Q: The target is a YCII-related domain-containing protein from Chitinophaga, possibly just one domain of it: MKHLLIALLLFAGTAKNTQHMKAFVVLVKVPLTYTTEQAKAVNPQWEKAIADWKASGHYITSFAYPGESKVIAQQAETKNPAHPEDSNVTTQQATIENLKQVSSILLRAENIDEATILAQSCPILKYGGSVEIREIPKGEPAIFPPLQ

The starting minibinder is: MSKLEILKKIMDMDNEELYNFFQENGLDVEEMMEAAQEAKNKGELTEDEFVRIRVQLVIYRTLAKRQAEQQ

Here is the predicted structure of the unmutated complex.
Amino acid sequence: MKHLLIALLLFAGTAKNTQHMKAFVVLVKVPLTYTTEQAKAVNPQWEKAIADWKASGHYITSFAYPGESKVIAQQAETKNPAHPEDSNVTTQQATIENLKQVSSILLRAENIDEATILAQSCPILKYGGSVEIREIPKGEPAIFPPLQ
Amino acid sequence: MSKLEILKKIMDMDNEELYNFFQENGLDVEEMMEAAQEAKNKGELTEDEFVRIRVQLVIYRTLAKRQAEQQ
């Protein structure tokens, strides 16, 4: 009798399948010259990467935003305050070193080194793109789908 | 089978094959991580092979931890 209770408690303890993996955002950036044809050419590689991440429990979600961006920035010096309109708002692509950020991928991983290794599956890296990986300090937001 | 042969074999495995291959052959993921880095440094792996292998090793590490937590 007592030995069966010990076995049940051990299984109940291991039923908590929520080891504290951390959450990371992968900021996907492509060259300004990146074409729709190049994007379509790598779709199978994206599909495989996402499927592998899903099957291993590393994938949270992703979203693309390749369209027009607007940037709001504070000027470094005091300008003439006689301009009441929103002069600090401009319409431009969000660019860094001739790259534009076009999507975000959210991943679970033990640490940033793991997340970085997983992010190397991103096929845009072969076309002059880059990825930036950042930890989400509070972890996975409560509005995300449950961990699968 | 040499470590290099193992590394090249795992590149193309799906997750079920990868997990079973490690378990059946008693492979250690951290040893394989070190072996992959050594092979890359010696020029025995291309950049694409090295990237692919390290992704597989991270995936296996996660699958193995998940299985251990379920016991």
């Amino acid at each position: 009798m007592k030995h069966l209770l010990i076995a049940l408690l051990l299984f109940a303890g291991t039923a908590k399948n929520t080891q504290h993996m951390k959450a990371f955002v992968v900021l996907v950036k492509v060259p300004l010259t990146y074409t729709t044809e190049q994007a379509k050419a790598v779709n199978p590689q994206w599909e495989k990467a996402i499927a592998d991440w899903k099957a291993s429990g590393h994938y949270i979600t992703s979203f693309a935003y390749p369209g027009e961006s607007k940037v709001i920035a504070q000027q470094a010096e005091t300008k003439n305050p006689a301009h009441p309109e929103d002069s600090n708002v401009t319409t431009q692509q969000a660019t860094i070193e001739n790259l534009k950020q076009v999507s975000s991928i959210l991943l679970r991983a033990e640490n940033i080194d793991e997340a970085t290794i997983l992010a190397q599956s991103c096929p845009i890296l072969k076309y002059g793109g880059s990825v930036e990986i950042r930890e989400i300090p509070k972890g996975e937001p409560a509005i995300f789908p449950p961990l699968q | 089978m040499s470590k290099l042969e193992i590394l090249k074999k795992i590149m193309d495995m799906d997750n079920e094959e990868l997990y079973n291959f490690f378990q059946e052959n008693g492979l250690d993921v951290e040893e394989m991580m070190e072996a992959a880095q050594e092979a890359k440094n010696k020029g025995e792996l291309t950049e694409d092979e090295f990237v692919r292998i390290r992704v597989q090793l991270v995936i296996y590490r996660t699958l193995a931890k998940r299985q251990a937590e379920q016991q």

A: Every structure and binding outcome here is a prediction from a modeled interface, not a measurement.

Q: Would you keep or drop a mutant with V to L at position 58 of the binder?

A: Drop it; predicted binding suffers badly. V58, on the binder's fourth helix, rests against the target's E114, I117 and L118. With leucine, no reliable binding arrangement emerges, so the longer side chain may not fit.

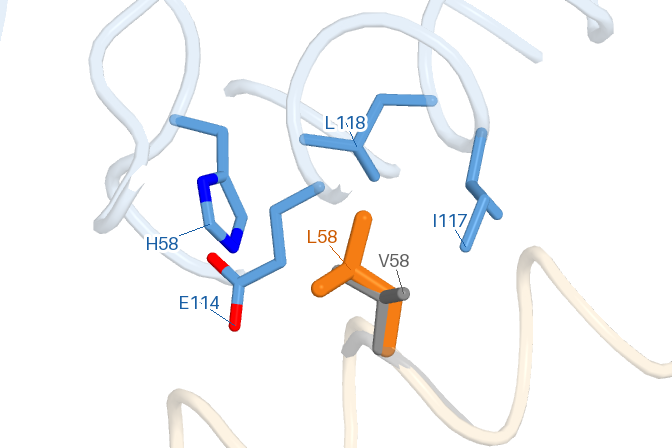
V to L at position 58, overlaid on the earlier pose near target H58, E114, I117 and L118, with the old side chain gray, the new orange and target residues blue. These views use one predicted model apiece and draw its polar contacts as dashes; the text counts only contacts that most of the models share.

Q: Is binding better after E to N at position 69?

A: Not better; the prediction is about unchanged. Near the binder's end, glutamate only grazes target N17 and Q19, and asparagine only grazes K16. The starting design remains the current lead.

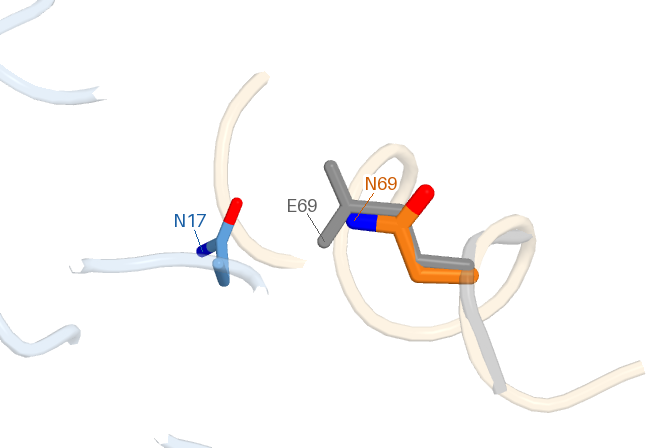
E to N at position 69, with target N17.

Q: Would R to E at position 61 hold the target more firmly?

A: No, far less firmly, by prediction. The binder's R61 forms a salt bridge with target E114. Glutamate probably turns that attraction into repulsion, and the mutant finds no convincing placement.

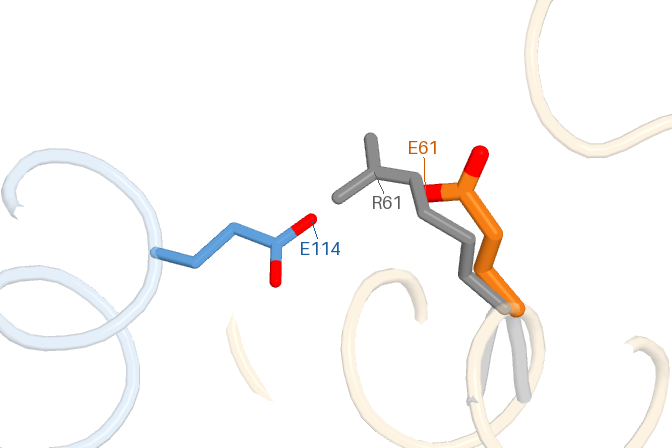
R to E at position 61, with target E114.

Q: Keep or drop M to F at position 33 together with E to R at position 69?

A: Keep them; predicted binding improves, making this the current lead. On the binder's third helix, M33 has no lasting target contact, whereas phenylalanine brushes target I117. Arginine at 69 skims target N17, much as glutamate does. Such faint contacts explain little, and neither replacement can be credited alone.

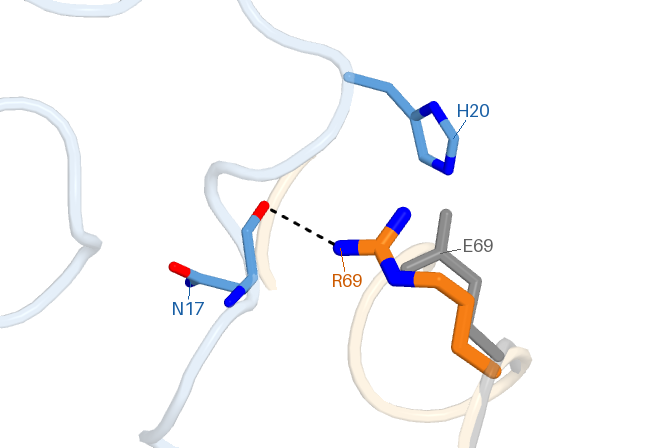
E to R at position 69, with target N17 and H20.

Q: Is binding better after K to R at position 65?

A: Better, yes, in the prediction, and R65 joins the current lead. Lysine here hardly reaches target E110, while arginine lies against it and forms salt bridges with both E110 and E114. Its longer reach and broad charged tip seem to suit this acidic pair.

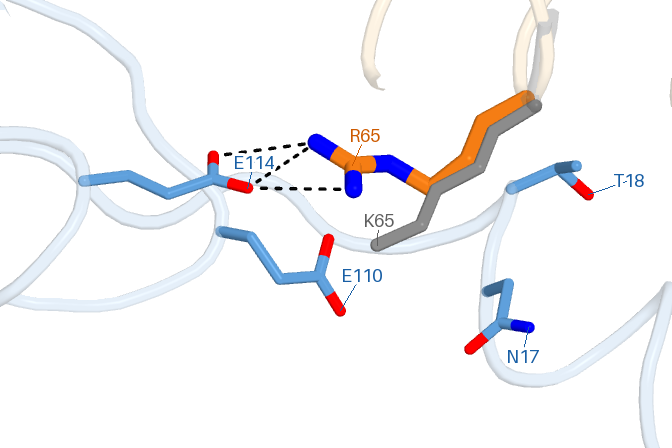
K to R at position 65, with target N17, T18, E110 and E114.

Q: Would F to Y at position 33, plus D to P at position 48, give a firmer hold?

A: No, a weaker one is expected. Tyrosine brushes target I117 just as phenylalanine does. Proline removes the salt bridge from the binder's D48 to target K126, although another appears between binder R52 and target D52. Proline might also disturb the fourth helix, but the two replacements' effects can't be separated.

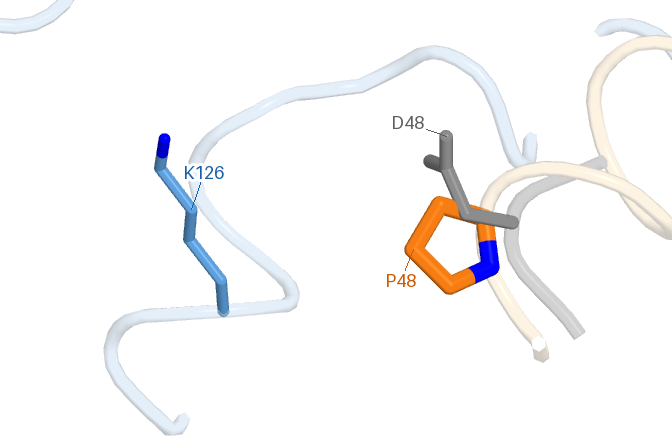
D to P at position 48, with target K126.

Q: Would you keep R to F at position 54?

A: Drop it; modeled binding falls sharply. The binder's R54 leans on target I117. Phenylalanine might seem a natural partner for isoleucine, but no dependable complex is predicted. A rigid ring may not fit where a flexible chain does.

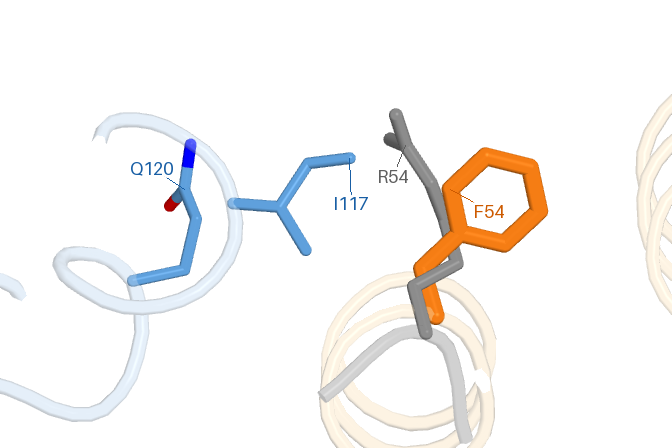
R to F at position 54, with target I117 and Q120.

Q: Is binding better after V to T at position 58?

A: No, it's predicted to be much worse. Threonine keeps valine's contacts with target E114 and L118 but loses I117. The two side chains are similar in shape, so a polar hydroxyl probably suits this largely greasy patch poorly.

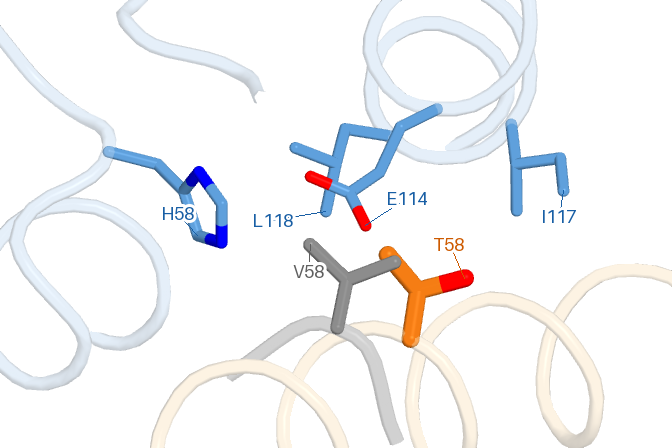
V to T at position 58, with target H58, E114, I117 and L118.

Q: Would R to Y at position 54 grip more firmly?

A: No, the computed grip is far weaker. Arginine's packing against target I117 gives way to no credible pose, as with phenylalanine. Adding a hydroxyl doesn't rescue the ring, suggesting that arginine's flexibility or charge matters.

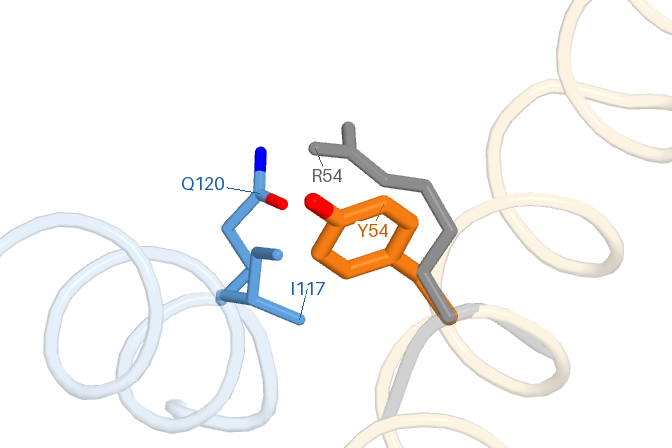
R to Y at position 54, overlaid on the earlier pose near target I117 and Q120.

Q: Keep or drop R to G at position 65?

A: Drop it; predicted binding suffers heavily. Glycine has no side chain to reach target E110 and E114, so both salt bridges vanish, and the binder shifts position. Arginine appears to act as an anchor here.

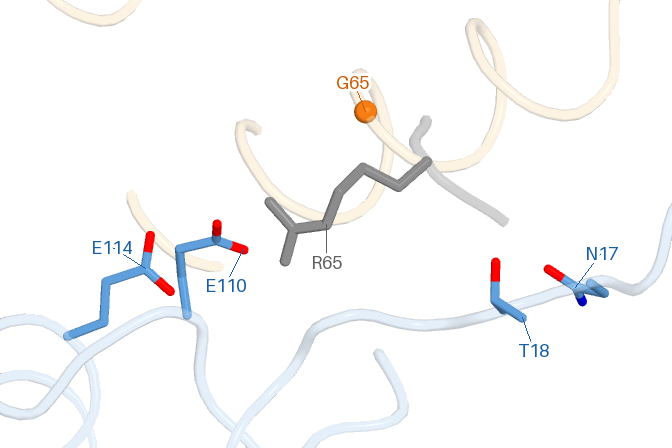
R to G at position 65, with target N17, T18, E110 and E114.

Q: Is binding better after T to V at position 62?

A: No, it comes out far worse in the model. The binder's T62 sits against target H58 and hydrogen-bonds to it. Valine swaps the hydroxyl for a methyl, and no trustworthy pose results. Purely greasy bulk may be unwelcome beside that histidine.

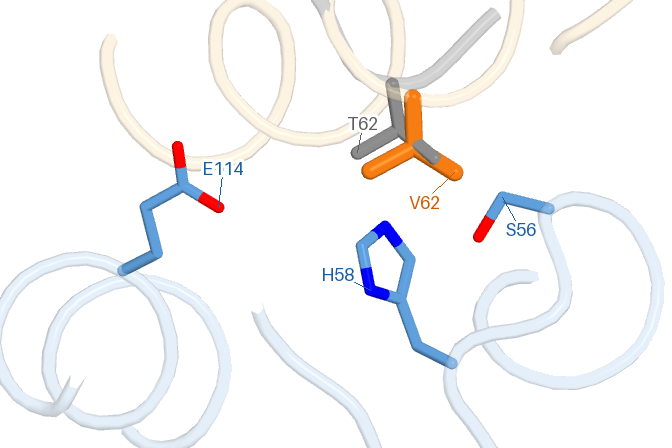
T to V at position 62, with target S56, H58 and E114.

Q: Would V to I at position 58, with R to K at position 66, hold on more firmly?

A: No, much less firmly, the prediction says. Isoleucine still meets target E114, I117 and L118, and lysine preserves arginine's hydrogen bond to the backbone of target S56. The contacts don't account for the loss. Crowding at 58 would fit the leucine result, but either replacement could be responsible.

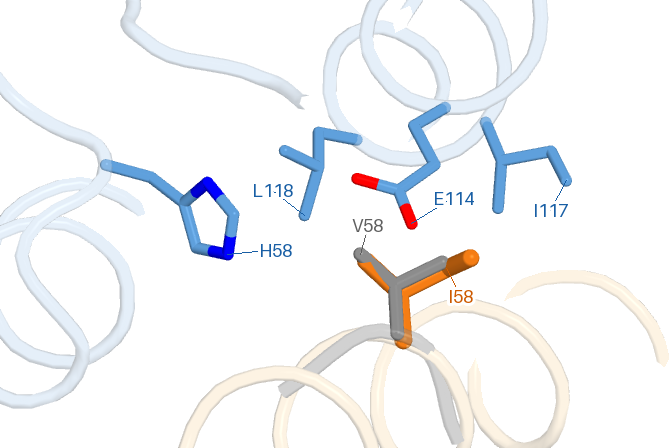
V to I at position 58, with target H58, E114, I117 and L118.

Q: Would you keep R to H at position 65?

A: Drop it; expected binding declines steeply. Arginine's salt bridges to target E110 and E114 disappear, and histidine makes no stable contact. It is shorter and mostly uncharged, so it probably lacks both the reach and the attraction.

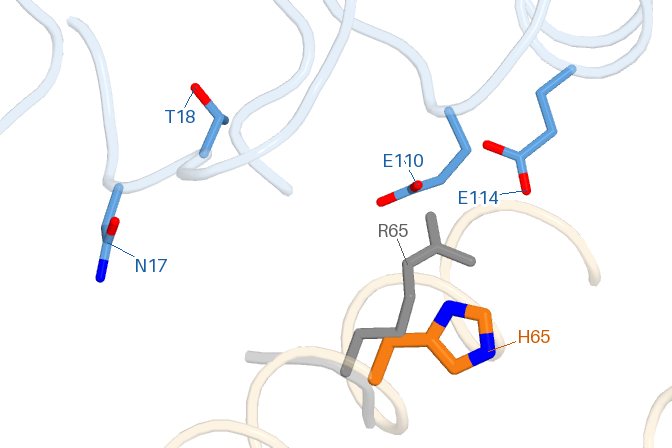
R to H at position 65, with target N17, T18, E110 and E114.

Q: Is binding better after T to S at position 62?

A: No, it's predicted to be worse, though serine keeps the packing and hydrogen bond with target H58. Elsewhere, binder I59 gains target D52 and binder L63 gains target S56, while binder V55 loses target L118. The binder's R66 moves its backbone hydrogen bond from target S56 to A55. Retaining the histidine bond apparently isn't enough.

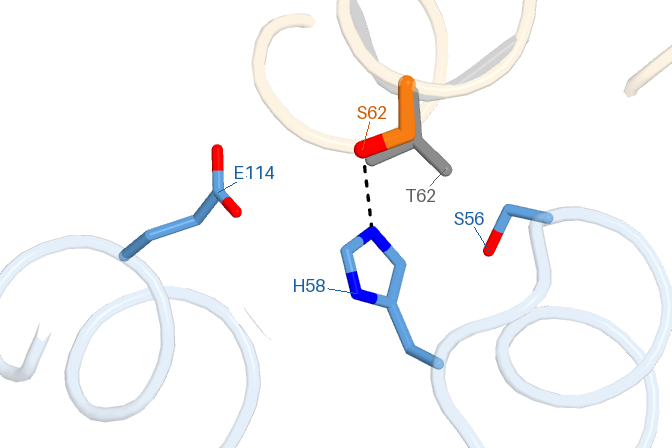
T to S at position 62, with target S56, H58 and E114.

Q: Would V to Y at position 51 make the hold firmer?

A: No, the modeled hold weakens. The binder's V51 rests on target Q120, and so does tyrosine. The larger ring finds no new partner, though the contacts don't show why it does worse.

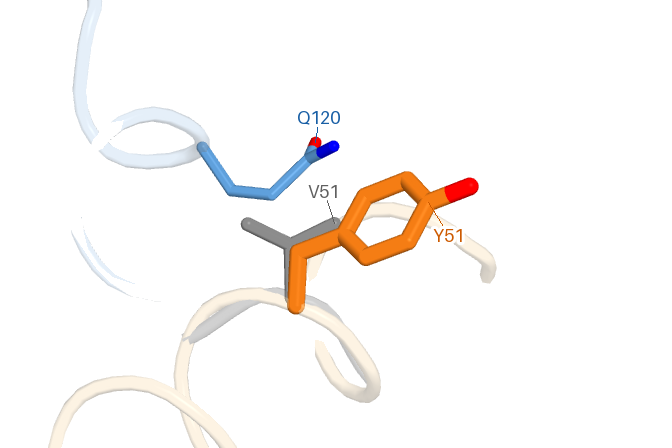
V to Y at position 51, with target Q120.

Q: Keep or drop T to G at position 62?

A: Keep it; predicted binding improves, and this mutant becomes the current lead. Glycine gives up the hydrogen bond to target H58 and only skims S56 and H58. However, binder N15, on the second helix, now hydrogen-bonds to target D52, while binder I59 and L63 gain packing on target D52 and A55, respectively.

Also lost are binder D48's salt bridge to target K126, binder V55's contact with target L118, and binder R66's bond to the target's S56 backbone. Removing the side chain entirely may let the helix settle in a way that even serine prevents.

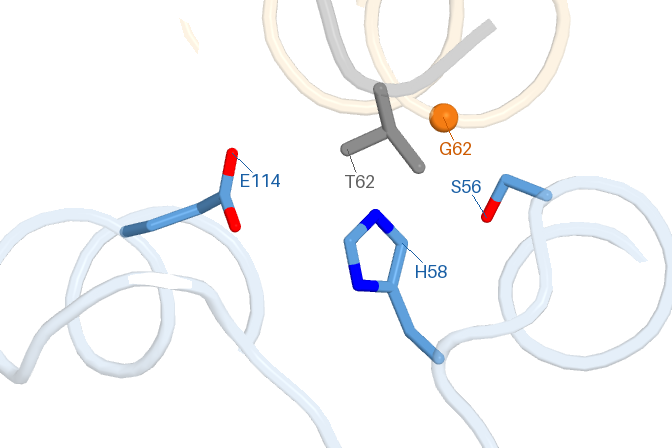
T to G at position 62, with target S56, H58 and E114.

Q: Is binding better after R to Y at position 61?

A: No, computed binding is worse. Tyrosine trades the salt bridge with target E114 for packing and a hydrogen bond with E110, and binder I59 picks up target L118. Those gains apparently don't make up for the positive charge.

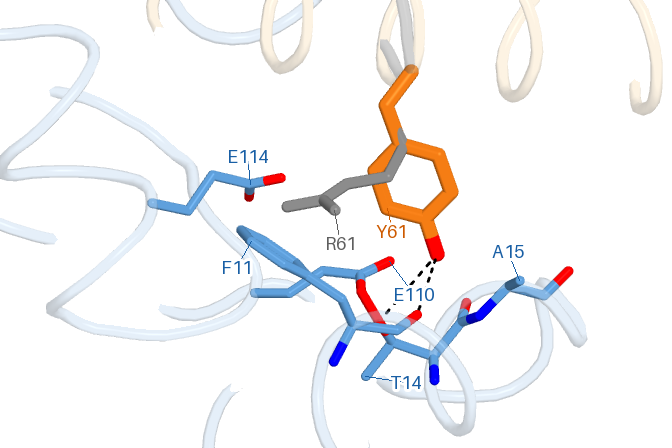
R to Y at position 61, with target F11, T14, A15, E110 and E114.

Q: Which design comes out best overall?

A: The one carrying F33, G62, R65 and R69, which is predicted to bind far better than the start: MSKLEILKKIMDMDNEELYNFFQENGLDVEEMFEAAQEAKNKGELTEDEFVRIRVQLVIYRGLARRQARQQ

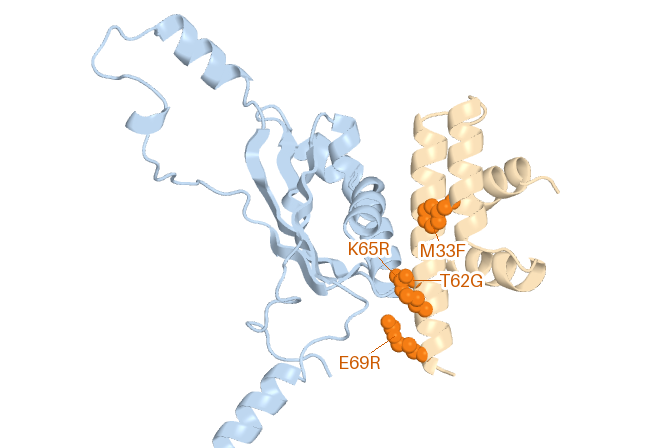
The final complex, with the target pale blue, the binder pale orange and side chains that differ from the start as orange spheres.

Q: What does this target want from a binder?

A: The predictions favor an interface carried mainly by the binder's fourth helix. The target's acidic E110 and E114 call for long, positive side chains: binder R61 pairs with E114, and R65 bridges both while also hydrogen-bonding to target H58 and touching M21.

Along the target's helix, valine at binder position 58 fits against I117 and L118, binder R54 and V55 cover I117, and binder V51 meets Q120. Glycine is preferred at 62. Around it, binder I59 and L63 pack along target D52, A55 and S56, binder R66 hydrogen-bonds to the backbone of target K54 and A55, and binder N15 bonds to target D52. F33 and R69 help as a pair, with their separate roles unresolved.

The predictions argue against aromatic rings at binder positions 51, 54 and 61, a larger or polar residue at 58, valine or serine at 62, and giving up the positive charge at 61 or 65.